Design review of a nanobody against a DUF2171 domain-containing protein

The target is a DUF2171 domain-containing protein from Oxalobacteraceae.

Target sequence: MIDYSKGRYIVKTLDGGYIGQIDEDEFVRNGVSLFYRIDGDEFYEAGGRLIGHIKDAVVRTSSGEAKFTIEAE

Starting nanobody, numbered sequentially along the chain: QVQLVESGGGLVQAGGSLRLSCAASGRTDSLYAMGWFRQAPGKEREIVGAILLRIGLLYYADSVRGRVTISRDYAQNTVYLQMNSLKPEDTAVYYCAAGSGSKSSHFVGEGAYSYWGQGTQVTVSS

Computed backbone of the complex, before any changes:
């Protein structure tokens, strides 16, 4: 199981659109602005709403919809 | 043992701007986050935005994103809330808050904040 808070990663939409960066912590930022955060395999909006779970470098909702990819930088 | 003092509230016409200040004193070296909250008459208090002090990341609630900016004067332990394009719906008492948690998925919730200012009134007239 990869701990995505322990490295540098790029978060993108499935079609490759840039969402943000993880930089050695639990936060997904775009510049100085915080948009999402991770906690274990859970992926949240910064405001607290659970979006889904990370499996095989993909964030999926409870219905199984893939929302984001997480790629090593 | 942190004291917070807000200032800068007042009456402003719709479309105008205000800059709120929150001066922090006391044992501020342990603070994790400072946030701005507001409470309009008859409504629950809600987050406006926050700064995670050690890493400088900024959060803004969707209702104000694009119209407000949080900044910090590190030398004076002061955090600012710049509000632009003000609307009558922004009328509220604005509170500065500070919390000392080292990690919190809760920084948008009031429970993450142990220290609160007295509030400053912002009134936006049409």
């Amino acid at each position: 199981m990869i701990d995505y808070s322990k490295g540098r990663y790029i978060v993108k939409t499935l079609d490759g659109g840039y969402i943000g960066q993880i930089d050695e912590d639990e936060f997904v930022r775009n510049g100085v602005s915080l948009f999402y955060r991770i906690d274990g395999d859970e992926f949240y909006e910064a405001g607290g709403r659970l979006i889904g779970h990370i499996k095989d470098a993909v964030v999926r909702t409870s219905s199984g919809e893939a929302k984001f990819t997480i790629e090593a930088e | 043992q942190v004291q917070l003092v807000e200032s800068g509230g007042g009456l402003v016409q719709a479309g105008g701007s205000l800059r709120l200040s929150c001066a922090a004193s006391g044992r501020t070296d342990s603070l994790y986050a400072m946030g701005w909250f507001r409470q309009a008459p008859g409504k629950e208090r809600e987050i406006v935005g926050a700064i995670l002090l050690r890493i400088g990341l900024l959060y803004y609630a969707d209702s104000v994103r694009g119209r407000v900016t949080i900044s910090r004067d590190y030398a004076q332990n002061t955090v600012y809330l710049q509000m632009n394009s003000l609307k009558p719906e922004d009328t509220a008492v604005y509170y500065c808050a500070a919390g000392s948690g080292s990690k919190s998925s809760h920084f948008v919730g009031e429970g993450a904040y142990s220290y609160w200012g007295q509030g400053t009134q912002v009134t936006v007239s049409s």

All structures and binding outcomes here come from computer prediction, not from measurement.

The first step is Leu57Gln, in the binder's CDR2, where the leucine lies against target Phe27, Arg29, Val32 and Leu34. If this mutation is made, the binder is predicted to bind far worse than its parent, the starting design. No reliable placement on the target emerges. A polar amide is probably a poor substitute for leucine on this largely hydrophobic patch.

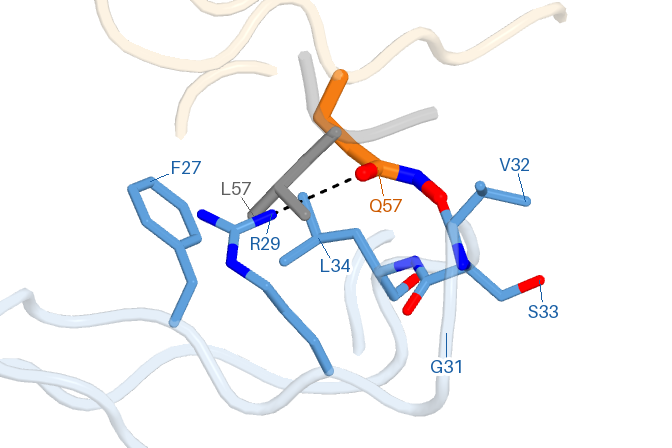
Leu57Gln near target Phe27, Arg29, Val32 and Leu34, with the old side chain in gray, the new one in orange and target residues in blue. In every panel, a dashed line is a polar contact in that particular model; the description keeps to bonds found in a majority of the models.

Tyr32Ile changes a CDR1 residue that only grazes target Phe27. Introduced into the binder, it gives a lower predicted affinity. The isoleucine makes no lasting contact and the binder moves, separating its Ile55 from target Phe27, Leu57 from Val32 and Ser105 from Arg37. The tyrosine may help hold the binding loops in position.

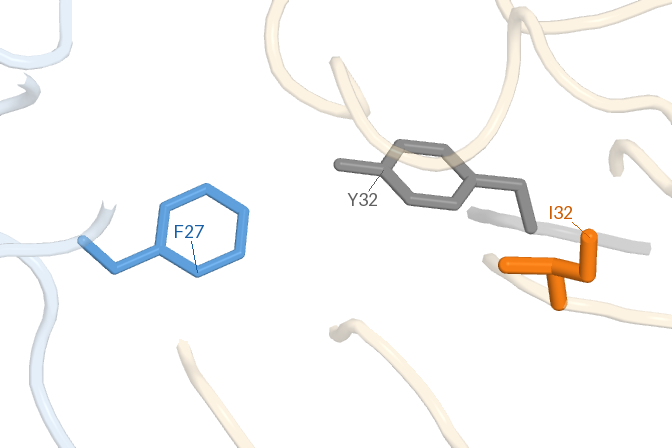
Tyr32Ile beside target Phe27.

Gly56Arg adds a long, charged side chain at a CDR2 position that just brushes target Val32. Computationally, this binder performs comparably to the parent, which stays. The arginine makes the same faint contact, so its side chain probably remains in solvent.

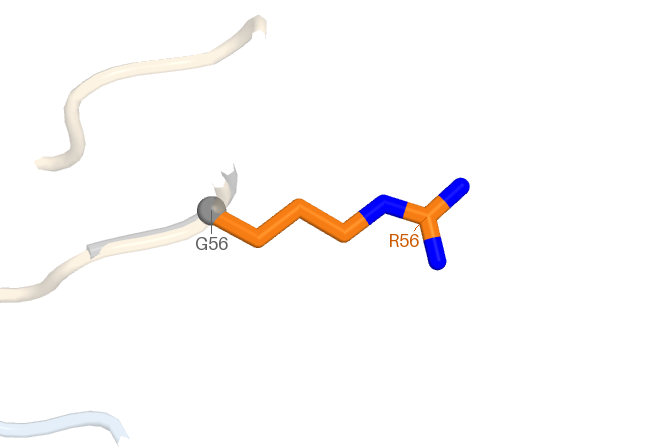
Gly56Arg, with no target residue near enough to draw.

Ser105Arg replaces a CDR3 serine that rests against target Arg37. Bearing this substitution, the binder is expected to bind with about unchanged strength, and the serine stays. The arginine forms a salt bridge with target Asp39 but also lies against the positive Arg37, so attraction and repulsion may cancel.

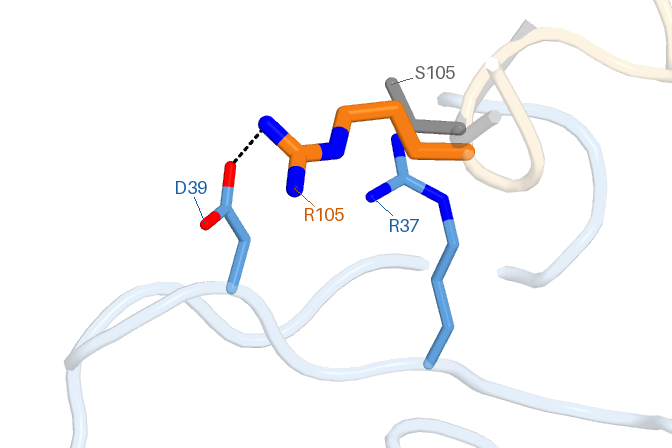
Ser105Arg with target Arg37 and Asp39.

Phe107Ile removes a CDR3 ring that sits against target Leu34. It does essentially nothing to predicted binding and is not kept. The isoleucine gives up Leu34 and only skims target Ala46, suggesting that the ring's contact is dispensable.

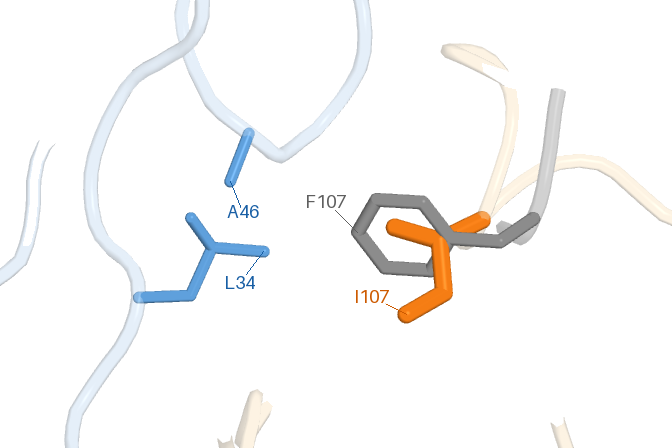
Phe107Ile with target Leu34 and Ala46.

Lys103Asn, also in CDR3, replaces a lysine in marginal contact with target Glu26. With this mutation, the binder is predicted to bind about equally well, and the parent stands. The asparagine has no persistent partner, so the lysine's charge apparently contributes little.

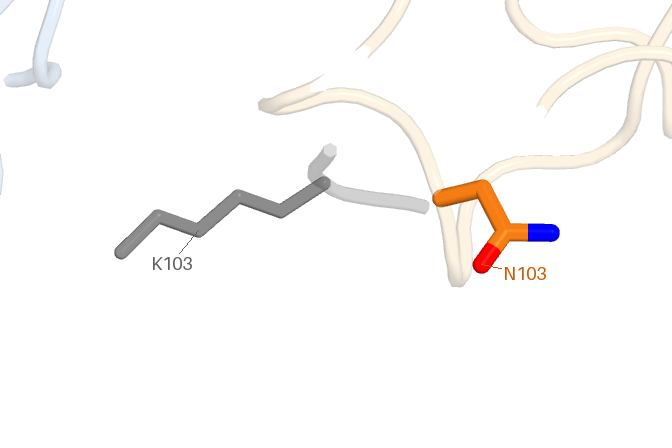
Lys103Asn, with the old binder overlaid on the new pose and no target residue near enough to draw.

The next step pairs Leu57Glu, at the Phe27 patch on the target, with Ser105Asp, next to target Arg37. Introduced together, they severely compromise predicted affinity, and the model finds no dependable binding arrangement. Their effects cannot be separated, though a charge on the hydrophobic patch is the likelier problem, given the glutamine result.

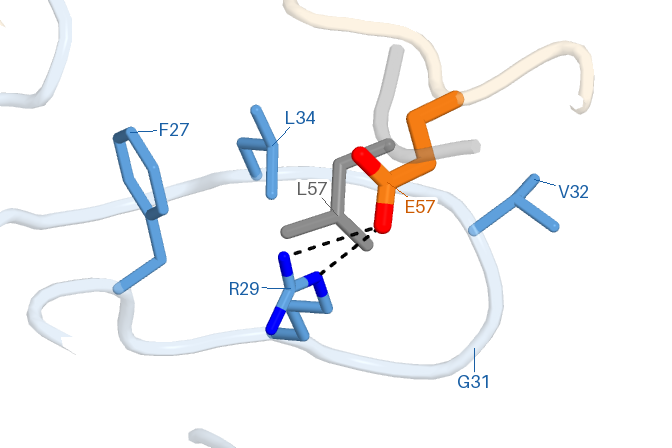
Leu57Glu near target Phe27, Arg29, Val32 and Leu34.

Leu58Ile alters a CDR2 residue whose backbone hydrogen-bonds to the backbone of target Val32 and Leu34. Computationally, this binder compares favorably with the parent and becomes the new parent. The same hydrogen bonds remain, so the contacts do not explain the gain. One possibility is that beta-branched isoleucine favors the extended shape needed to pair with the target's strand.

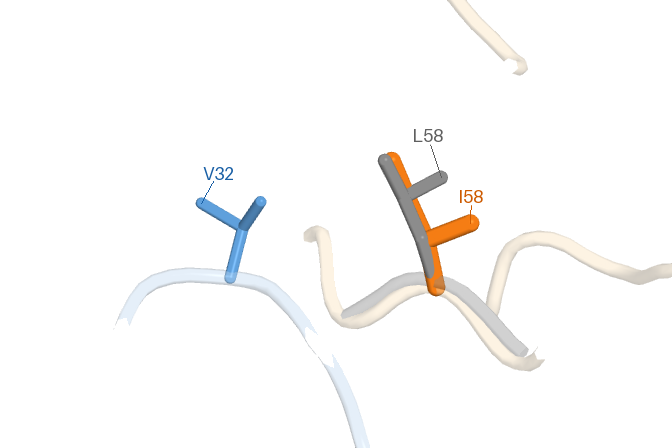
Leu58Ile beside target Val32.

Leu57Pro, at the hydrophobic patch, comes with Ser104Arg, which replaces a CDR3 serine that hydrogen-bonds to target Glu26 and touches Phe27. Bearing both, the binder is predicted to bind far less strongly, and it cannot be placed with confidence. Proline could spoil the fit and distort the neighboring backbone pairing, while arginine could crowd the interface. Either may be responsible.

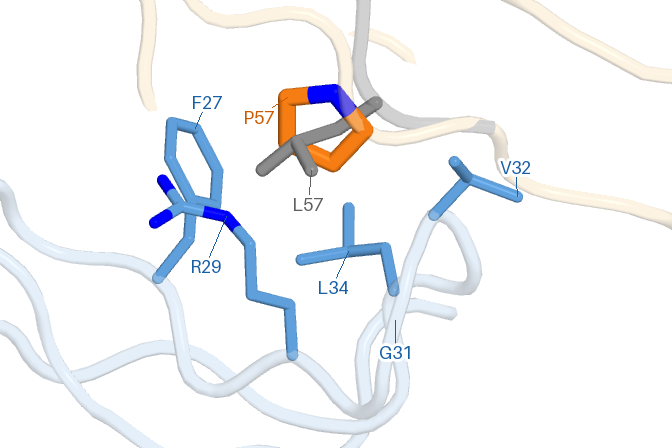
Leu57Pro near target Phe27, Arg29, Val32 and Leu34.

Leu52Ala shortens a CDR2 side chain that leans on target Phe27. This variant greatly reduces predicted binding. Alanine no longer holds a contact with the target, and binder Phe107 meets Phe27 instead, while Ser104 loses its bond to target Glu26 and Val108 leaves target Gly47. The leucine's bulk probably both covers Phe27 and keeps CDR3 in place.

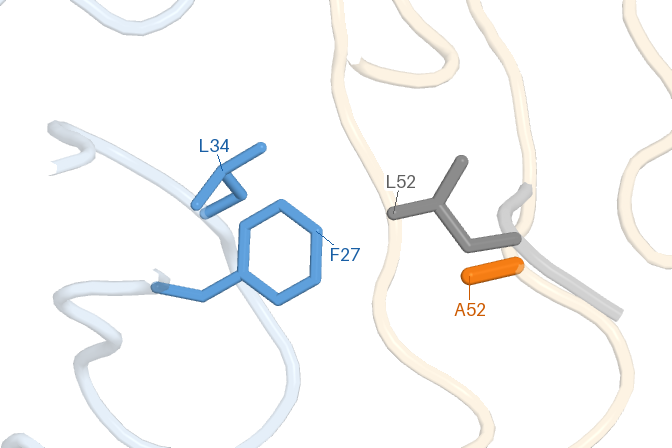
Leu52Ala with target Phe27 and Leu34.

Ile58Trp puts a large ring on the residue that pairs with the backbone of target Val32 and Leu34. If it is made, the binder is expected to bind worse. The hydrogen bonds survive and the tryptophan adds contact with Val32, so the contacts do not account for the loss. As with leucine, the lack of beta-branching may matter.

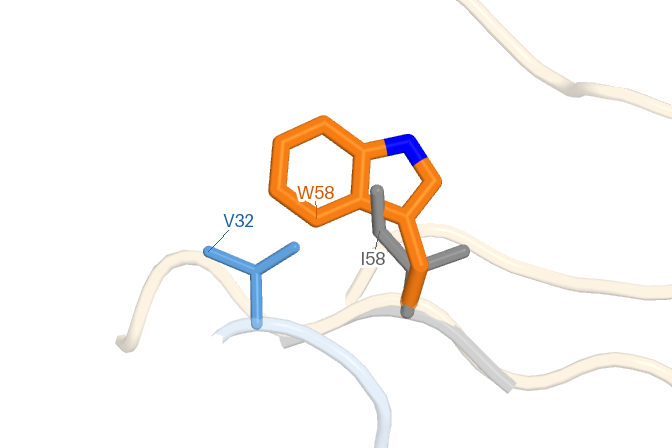
Ile58Trp beside target Val32.

Leu52Asp places a short acid where leucine meets target Phe27. The resulting affinity is predicted to be badly compromised. Aspartate makes no stable contact, binder Phe107 again meets Phe27, and Ser104 and Val108 come away from target Phe27 and Gly47, respectively. The resemblance to alanine suggests that the missing hydrophobic bulk is the main cause.

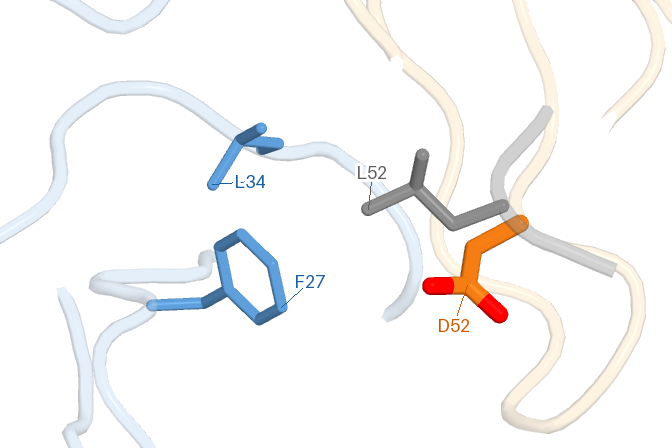
Leu52Asp with target Phe27 and Leu34.

Ile55Lys and Ser104Gly arrive together. Both old residues touch target Phe27, from CDR2 and CDR3 respectively, and the serine also bonds to Glu26. Computationally, the double mutant binds better than the parent and replaces it. Lys55 forms a salt bridge with target Asp25, although it also nears the positive Arg29, and Gly104 only grazes the target. Binder Ser105 gains hydrogen bonds to target Arg37 and the Ala46 backbone, while Leu57 loses contact with Leu34. The salt bridge and a more flexible CDR3 could each help, but neither mutation is tested alone.

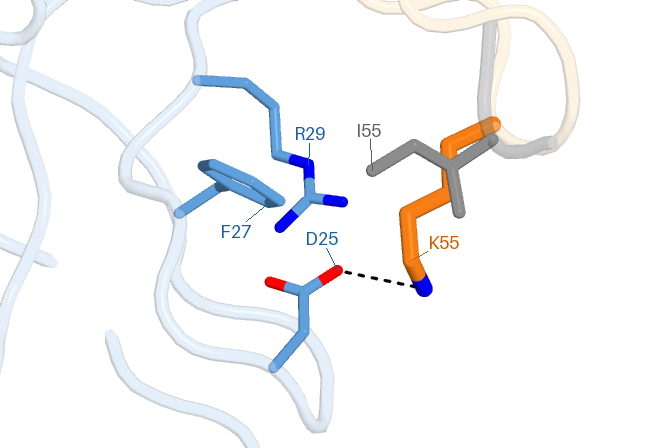
Ile55Lys with target Asp25, Phe27 and Arg29.

Val108Leu lengthens a CDR3 side chain that lies against target Gly47. Bearing it, the binder is predicted to bind less strongly. Leucine still meets Gly47, but binder Ser105 loses its bond to the target's Ala46 backbone and presses against Arg37. The larger side chain may nudge CDR3 away from this target loop.

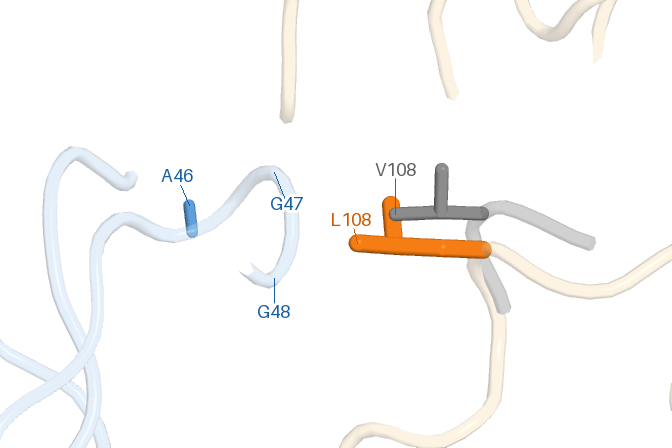
Val108Leu with target Ala46, Gly47 and Gly48.

Gly104Ser with Ser105Gly swaps two CDR3 neighbors: the glycine skimming target Glu26, Phe27 and Arg37, and the serine bonded to Arg37 and Ala46. The swap does essentially nothing to predicted binding, and the parent is retained. Ser104 regains its hydrogen bond to Glu26, while Gly105 gives up the serine's bonds. One set of polar contacts seems able to stand in for the other.

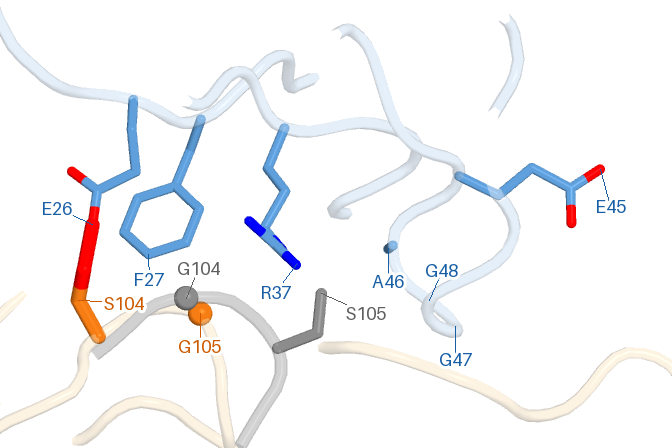
Gly104Ser and Ser105Gly near target Glu26, Phe27, Arg37 and Ala46.

Leu57Ile moves the branch point of a side chain that now touches target Phe27, Arg29 and Val32. If this mutation is made, the binder is predicted to bind far worse. Isoleucine keeps Phe27 and Arg29 but trades Val32 for Leu34, and binder Ser105 loses its bond to target Ala46. Taken with the other replacements here, this suggests that the site needs leucine's shape as well as its hydrophobicity.

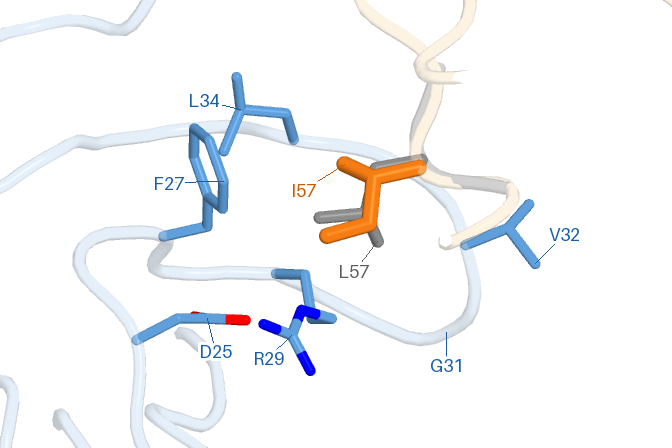
Leu57Ile with target Phe27, Arg29, Val32 and Leu34.

Val108Leu, at target Gly47, is next combined with Ser114Leu, at a CDR3 position with no regular target contact. Introduced together, they give a much lower predicted affinity. Leu108 stays on Gly47, the bond from binder Ser105 to target Ala46 is again lost, and Leu114 finds no partner. The drop exceeds that of Val108Leu alone, which the contacts do not explain; Leu114 may disturb the loop's shape.

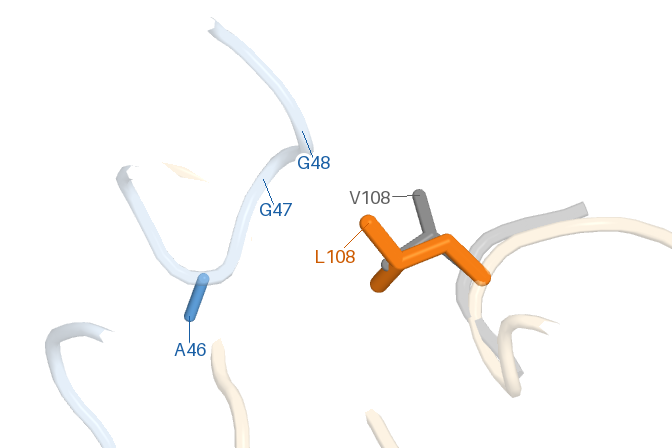
Val108Leu near target Ala46, Gly47 and Gly48.

Val108Leu, against target Gly47, is also paired with Gly109Tyr, at an adjacent position that does not engage the target. Computationally, this binder is comparable to the parent, and it is not adopted. Leu108 keeps Gly47 and Tyr109 stays clear of the target. Binder Ser105 loses both hydrogen bonds but still touches target Arg37, while the Gly104 backbone gains a bond to target Glu26. Since Val108Leu alone is unfavorable, the tyrosine may compensate indirectly by reshaping CDR3.

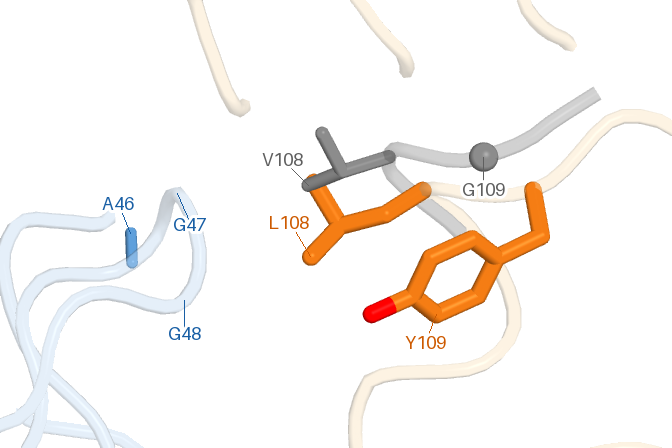
Val108Leu and Gly109Tyr near target Ala46, Gly47 and Gly48.

The best design overall carries Ile55Lys, Leu58Ile and Ser104Gly. It is predicted to bind far better than the starting nanobody, with moderate confidence in the modelled interface.

Final sequence: QVQLVESGGGLVQAGGSLRLSCAASGRTDSLYAMGWFRQAPGKEREIVGAILLRKGLIYYADSVRGRVTISRDYAQNTVYLQMNSLKPEDTAVYYCAAGSGSKGSHFVGEGAYSYWGQGTQVTVSS

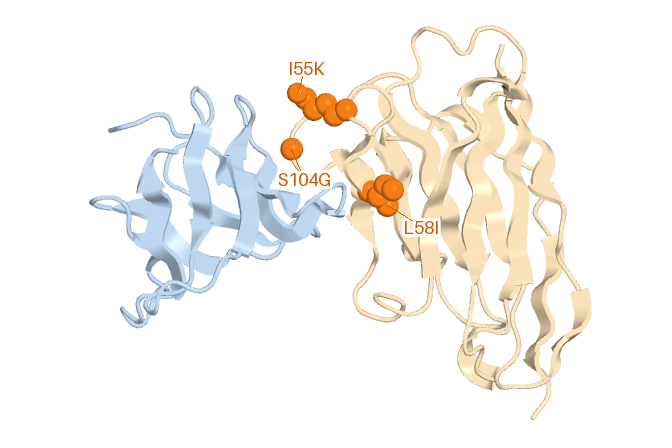
The final complex, with the target in pale blue, the binder in pale orange and side chains that differ from the start as orange spheres.

For this target, the predictions favor a hydrophobic CDR2 core, with binder Leu52 on target Phe27 and Leu57 across Phe27, Arg29 and Val32. Beside it, they favor backbone pairing with target Val32 and Leu34, for which isoleucine is the best residue tried at binder position 58. At the rim, they favor Lys55 facing target Asp25 together with Gly104. Small residues suit binder positions 104 and 105, with a serine bonding either to target Glu26 or to Arg37 and Ala46, and valine at 108 suits target Gly47. Binder Tyr59 on target Ala46 and Gly47, and framework Arg65 on Phe35, also line the interface but are untested.

Binder positions 56, 103 and 107 tolerate the single changes tried. The predictions argue against replacing either core leucine, even with isoleucine at 57, and against Tyr32Ile, tryptophan at 58, and leucine at 108, whether alone or with Ser114Leu.